Designing a minibinder against a fungal Ecp2 domain protein

The target is an Ecp2 effector protein domain-containing protein from sordariomyceta.

Target sequence: MQFWALLTAVMATVVSAFPLEAAEDTGVTFYEHVNFAGYHYTIPSINRCWPMPQTISQKVSSVRFSRSGVSCAVFRNRSCLPPVLYAGIRETIRDLHLIGIGDEVGSVFCSGINRDDALNEEWLDGWL

Starting binder: KKELIEALFDVMGIDKNAGYLKMMAKDFLEARDSGDKEAFIDPSGDATEEEKERAERMYDLFDKLFSQ

The two are predicted to dock like this:
Amino acid sequence: MQFWALLTAVMATVVSAFPLEAAEDTGVTFYEHVNFAGYHYTIPSINRCWPMPQTISQKVSSVRFSRSGVSCAVFRNRSCLPPVLYAGIRETIRDLHLIGIGDEVGSVFCSGINRDDALNEEWLDGWL
Amino acid sequence: KKELIEALFDVMGIDKNAGYLKMMAKDFLEARDSGDKEAFIDPSGDATEEEKERAERMYDLFDKLFSQ
């Protein structure tokens, strides 16, 4: 009867799985064009600086969040050096030009929203 | 020591964020230990003068922090 239903499930799996790395857990994807079009890059992890791939560096026009609890700071340079372009993107934005940073993003640093630990000197003692 | 951490957050201009501070501290230590300050100031070779000036201030604060 409809064995293509099984093929459809495989097709859906292929489309959904390959654009996203199996280990990617941030749920944050940056896109070349507005409305989540063009080349894209999903941020592999929080608490690290991620330069935009050359294919979309200085072209990024939209960003998609597939989960809550993540906040991303975006920077013009590729090294997450201050000043920040925007300190806390926390939700899907269909057109980054609407907040004045379209085509400007060179790097990103994402973190979890509940990050009060910066004032806790205990974690600093490991460095000093 | 706390005073230096607060100054670092002021220079960075980001909400107080332990992860970001830790990343920058690690980058500072690697640059200092290799004797290559430029690896901290302009690691990608694309920093503007304003970004470099800010990075210079961060370097000095980290140097004070880790020299105690």

All complexes here are computer models, and all binding outcomes are predicted rather than measured.

The first variant has arginine in place of both Lys16 and Asp27 of the binder, and its predicted binding is improved. Loop position 16 gives up its contact with target Leu119, while position 27 in helix 2, previously without a steady partner, hydrogen bonds to the backbone of target Ser79. Arginine's long reach to that backbone probably helps, though neither swap is tested alone. Both carry forward into the reference, the best design so far, on which each new variant is built and against which it is judged.

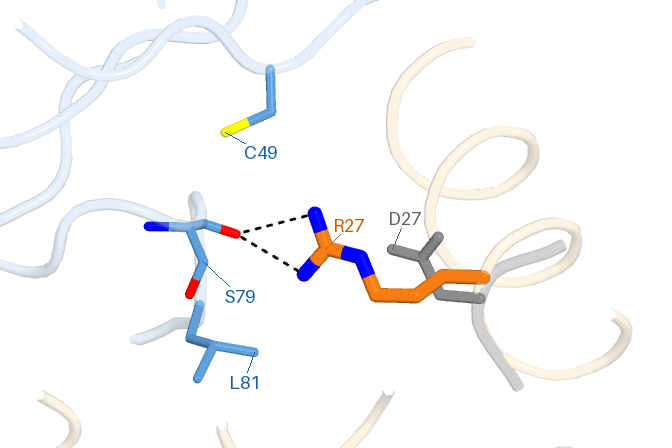
Arginine (orange) in place of Asp27 (gray), with target Cys49, Ser79 and Leu81 (blue). These views use one predicted model apiece and draw its polar contacts as dashes; the description keeps to bonds found in a majority of the models.

Incorporating alanine in place of Gly13, glutamine in place of Ser44 and aspartate in place of Glu51 is predicted to reduce affinity sharply. Position 13 stays peripheral, and loop residue Gln44 adds a hydrogen bond to target Arg78. In helix 4, however, Asp51 loses the salt bridge to target Arg76, suggesting that the shorter acid cannot span the gap.

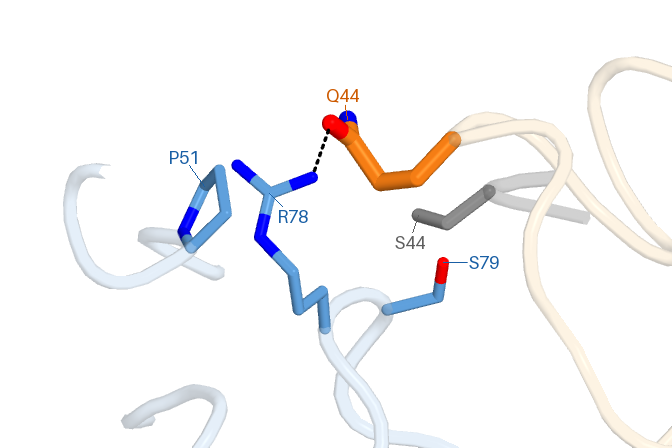
Glutamine in place of Ser44, with target Pro51, Arg78 and Ser79.

With glycine in place of Met12 and methionine in place of Ala25, the modelled interaction is essentially unaffected. Helix 1 loses most of its contact with target Pro82, while position 25 rests on target Trp127 either way. Neither swap is kept.

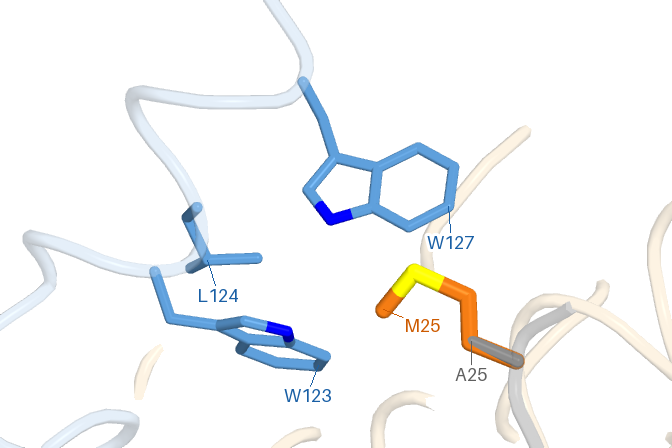
Methionine in place of Ala25, with target Trp123, Leu124 and Trp127.

Modelled with valine in place of both Ile14 and Ala18, and alanine in place of Gly19, the design is seemingly a stronger binder. Loop position 14 lets go of target Phe75 and Val84, but two glancing contacts in helix 2 firm up: Val18 nestles against target Asp117, Ala118 and Trp123, and Ala19 against target Phe109. A little extra hydrophobic bulk plausibly fills spare room there. All three swaps join the reference.

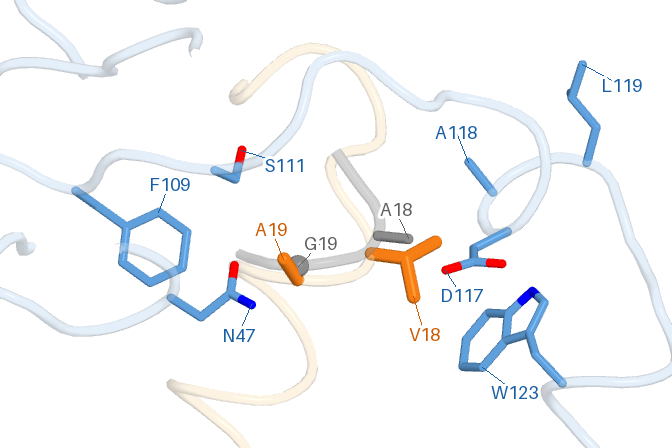
Valine in place of Ala18 and alanine in place of Gly19, with target Phe109, Asp117, Ala118 and Trp123.

Putting leucine in place of Val18 and histidine in place of Arg54 does not appreciably alter predicted affinity. Leu18 keeps only target Asp117 from valine's partners, while His54 lies against target Pro82 and Pro83 as arginine does. The reference stands.

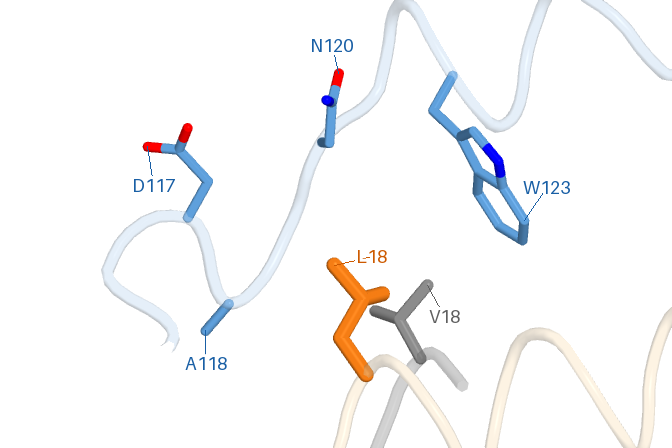
Leucine in place of Val18, with target Asp117, Ala118 and Trp123.

With lysine in place of Glu51, methionine in place of Arg54 and glutamate in place of Met58, all in helix 4, predicted binding is severely impaired. Positions 54 and 58 still meet target Pro82, but the salt bridge to target Arg76 disappears. A positive lysine near that arginine is a likely cause.

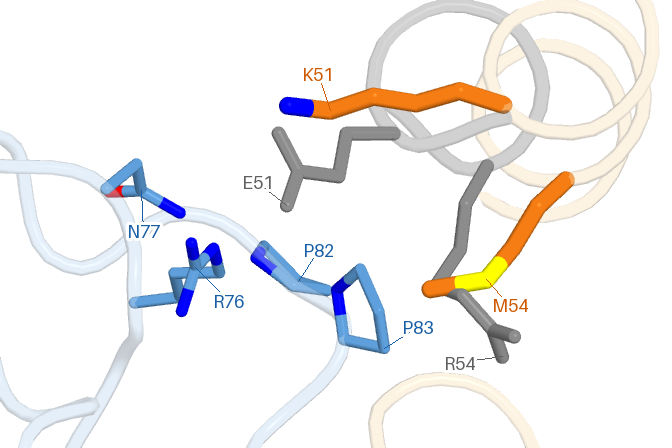
Lysine in place of Glu51 and methionine in place of Arg54, with target Arg76, Asn77, Pro82 and Pro83.

Incorporating glutamate in place of Asp46 and methionine in place of Arg54 is expected to leave affinity about level, and neither is kept. Met54 preserves the proline contacts. Loop residue Asp46 hydrogen bonds to target Arg76 and Arg78, whereas Glu46 only brushes Arg78. Perhaps negative charge near these arginines matters more than the exact bonds.

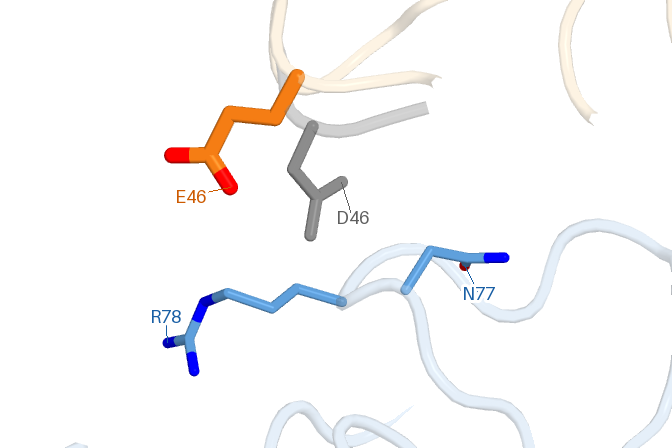
Glutamate in place of Asp46, with target Asn77 and Arg78.

With leucine in place of Ser44 and isoleucine in place of Leu65, the modelled interaction is strongly disfavoured. Leu44 still meets target Arg78, but binder Asp46 loses its hydrogen bonds, and Ile65 in helix 4 comes away from target Trp127 and Leu128. Either a crowded loop or isoleucine's different branching could be responsible.

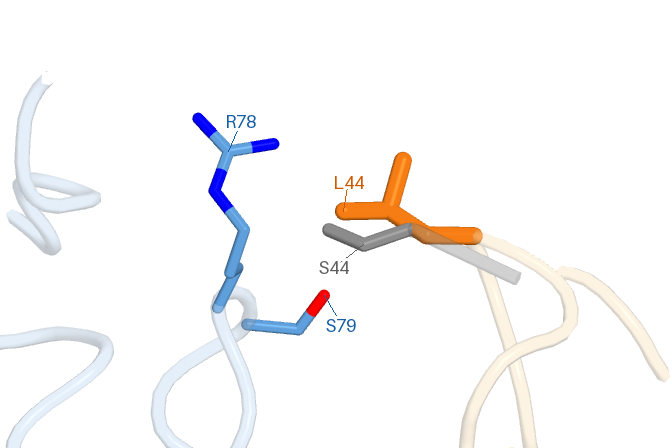
Leucine in place of Ser44, with target Arg78 and Ser79.

Putting glutamate in place of Lys22, lysine in place of Arg27 and asparagine in place of Pro43 greatly decreases predicted affinity. The contacts do not explain this well: Glu22 still lies against target Trp123 and Trp127, and Lys27 and Asn43 both hydrogen bond to target Ser79. Possibly glutamate suits the target's acidic tail poorly, or the loop misses proline's rigidity.

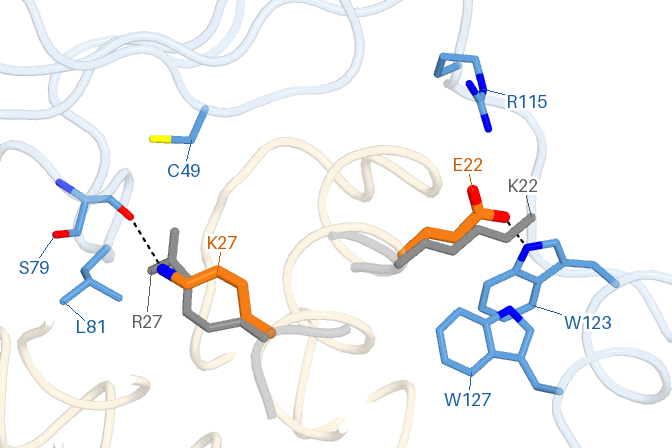
Glutamate in place of Lys22 and lysine in place of Arg27, with target Ser79, Trp123 and Trp127.

With glutamate in place of Ala19 and serine in place of Arg27, predicted binding is badly impaired. The old residues touch target Phe109 and Ser79, respectively, but the variant finds no reliable placement. One can only guess that a charge against phenylalanine, or serine's short reach, is the problem.

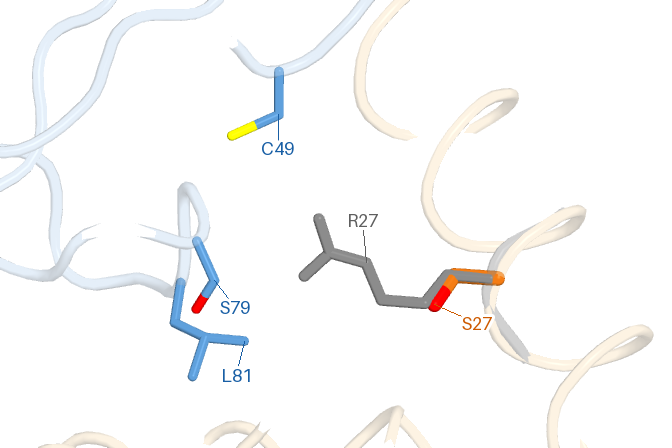
Serine in place of Arg27, overlaid on the reference pose, with target Cys49, Ser79 and Leu81.

Incorporating isoleucine in place of Lys1, methionine in place of Lys22 and leucine in place of Asp46 is predicted to cut affinity heavily. Position 1 remains uninvolved, but the binder shifts, and Met22 trades target Trp127 for target Val14 and Phe18. Leu46 loses the target's Arg76 to Arg78 stretch, a polar surface that presumably offers leucine little.

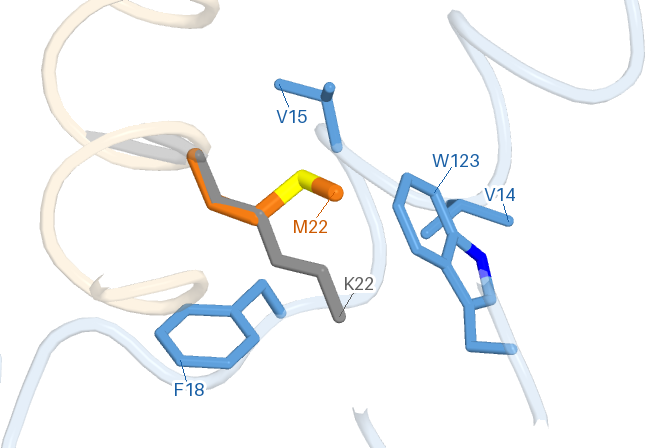
Methionine in place of Lys22, with the reference overlaid on the variant's pose, beside target Val14, Phe18 and Trp123.

With arginine in place of Leu21 and asparagine in place of Ala55, the computed interaction is heavily disfavoured. Asn55 in helix 4 settles against target Leu81, but Arg21 abandons leucine's contacts with target Trp123 and Trp127. Those broad rings probably need a hydrophobic partner at this point on helix 2.

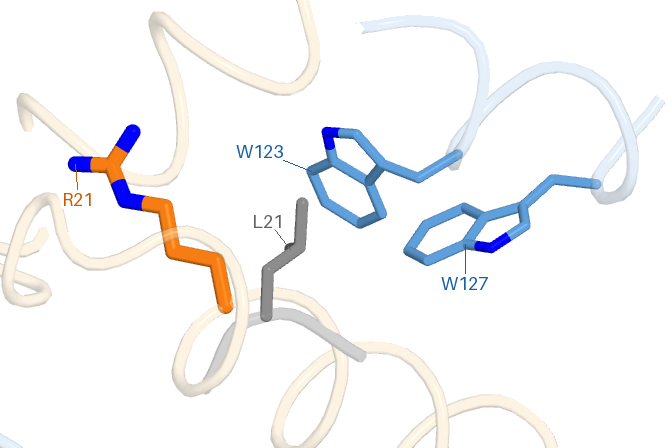
Arginine in place of Leu21, with target Trp123 and Trp127.

Modelled with serine in place of Arg16 and histidine in place of Tyr20, the design appears to be a much weaker binder. Position 16 has little contact to lose, and His20 retains tyrosine's contacts with target Phe75, Phe109 and the Cys80 backbone, so the cause is unclear. The smaller, more polar ring may cover the phenylalanines less well, and binder Lys22 also leaves target Trp127.

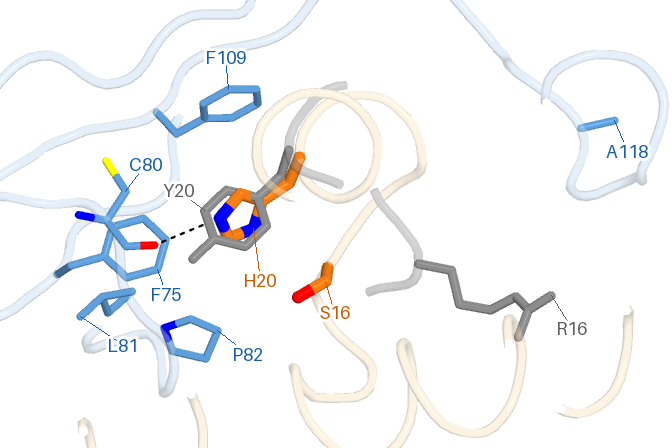
Histidine in place of Tyr20 and serine in place of Arg16, with target Phe75, Cys80, Phe109 and Ala118.

Putting arginine in place of Met12 and isoleucine in place of both Arg27 and Glu51 lowers predicted affinity steeply. No dependable complex emerges. Met12 normally rests on target Pro82, and isoleucine side chains cannot supply the polar bonds to target Ser79 and Arg76, so several losses may combine.

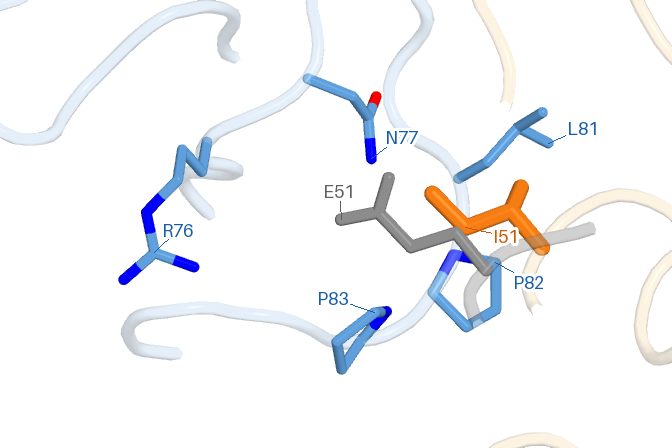
Isoleucine in place of Glu51, with target Arg76, Asn77 and Pro82.

With tyrosine in place of both Asn17 and Ala25, predicted binding is impaired. Loop residue Tyr17 keeps the hydrogen bond to target Ser111 and adds target Phe109, while Tyr25 covers target Trp123 as well as Trp127. However, binder Met12, Val18 and Lys22 each lose contact with a partner, so the large rings may displace other side chains.

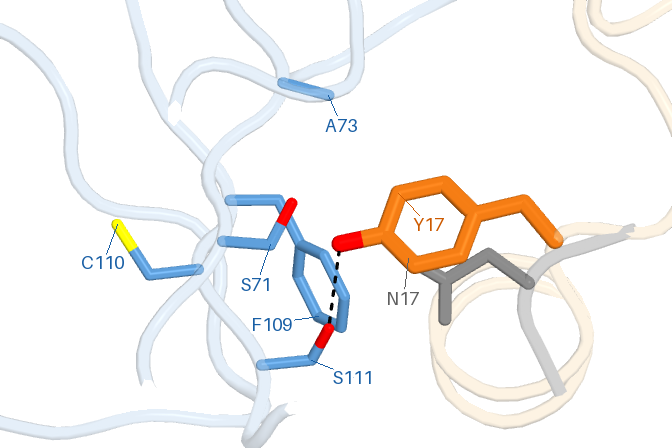
Tyrosine in place of Asn17, with target Phe109, Cys110 and Ser111.

Incorporating arginine in place of Ala19 and alanine in place of Tyr20 is expected to reduce affinity drastically. Both positions leave target Phe109 as the binder docks differently, with Arg19 on target Ala87 and Ala20 on target Val84. Losing the ring while adding a bulky charge plausibly dislodges helix 2.

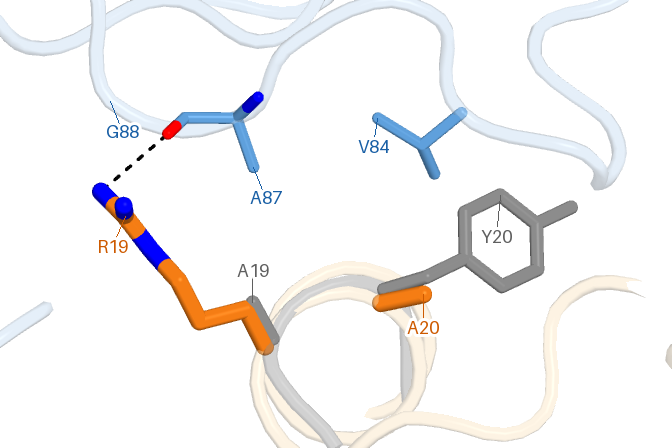
Arginine in place of Ala19 and alanine in place of Tyr20, with the reference overlaid on the variant's pose, beside target Val84 and Ala87.

With glutamate in place of Lys2, methionine in place of Arg16 and asparagine in place of Asp46, the predicted interaction is far less favourable. Met16 stays marginal, while previously unengaged position 2 brings a like charge near target Glu121. Asn46 detaches from the target loop, and binder Glu51 loses its salt bridge. Both repulsion and lost attraction could contribute.

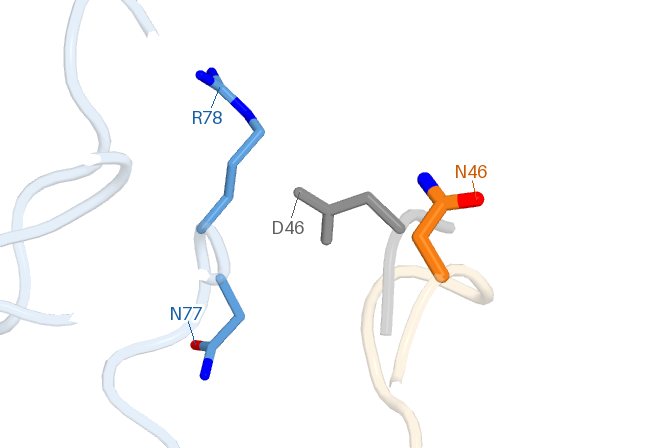
Asparagine in place of Asp46, with target Asn77 and Arg78.

Modelled with tyrosine in place of Glu51 and leucine in place of Phe66, the design is seemingly a far weaker binder. Leu66 still reaches target Trp127 and Leu128. Tyr51 lies along target Leu81, Pro82 and Pro83, apparently a poor exchange for the salt bridge to target Arg76.

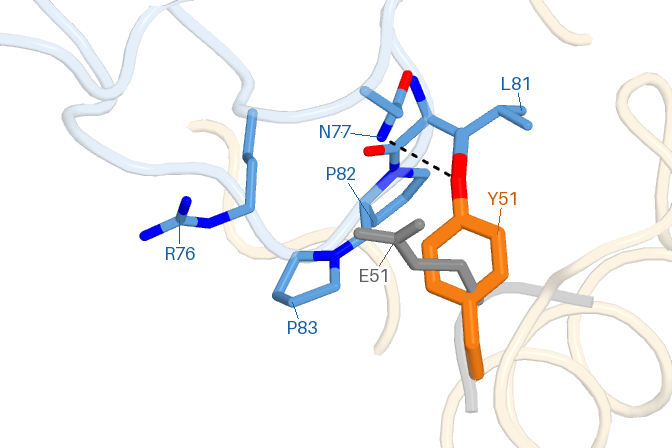
Tyrosine in place of Glu51, with target Arg76, Leu81, Pro82 and Pro83.

Putting glutamate in place of Phe40 and glutamine in place of Ala47 greatly decreases computed affinity. These positions, in helix 3 and the following loop, only graze the target before and after. The effect may be indirect, since binder Ser44 and Asp46 both stop packing against target Arg78.

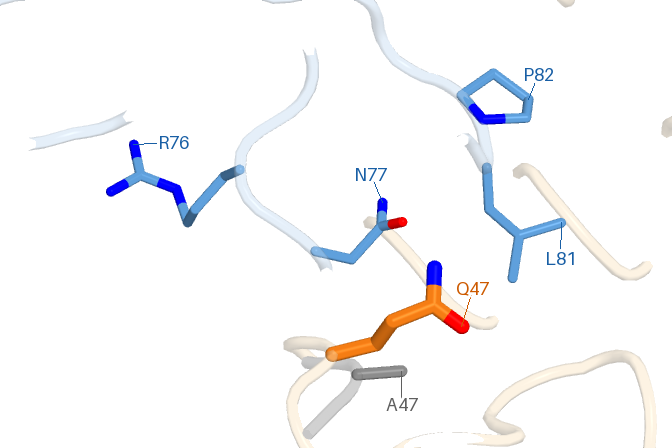
Glutamine in place of Ala47, with target Arg76, Asn77, Leu81 and Pro82.

The best design overall is the fourth variant, carrying Val14, Arg16, Val18, Ala19 and Arg27. Its interface is modelled with confidence, and it is predicted to bind far better than the starting design.

Final binder: KKELIEALFDVMGVDRNVAYLKMMAKRFLEARDSGDKEAFIDPSGDATEEEKERAERMYDLFDKLFSQ

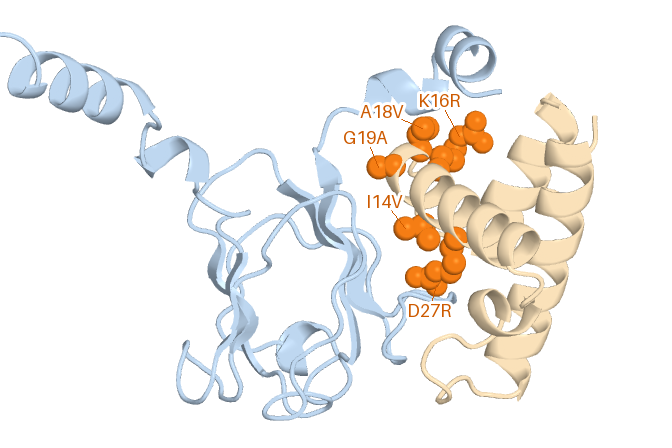
The whole final complex, with the target pale blue, the binder pale orange and the changed side chains as orange spheres.

The predictions favour a binder whose helix 2 fits closely over the target's aromatic residues. That means modest hydrophobic side chains at binder positions 18 and 19, Tyr20 against target Phe75 and Phe109, and Leu21 and Lys22 against target Trp123 and Trp127. Binder Leu65 and Phe66 add hydrophobic cover at the target's C-terminus. Along the target's Arg76 to Pro83 loop, they favour a long hydrogen bond donor, arginine, at binder position 27, an acid at 46 and glutamate at 51, while position 54 appears tolerant.

They argue against charges at binder positions 19 and 21, a smaller residue at 20, paired bulky rings at 17 and 25, and removing the acids at 46 and 51. Because every variant combines swaps, each of these single-position preferences remains an inference.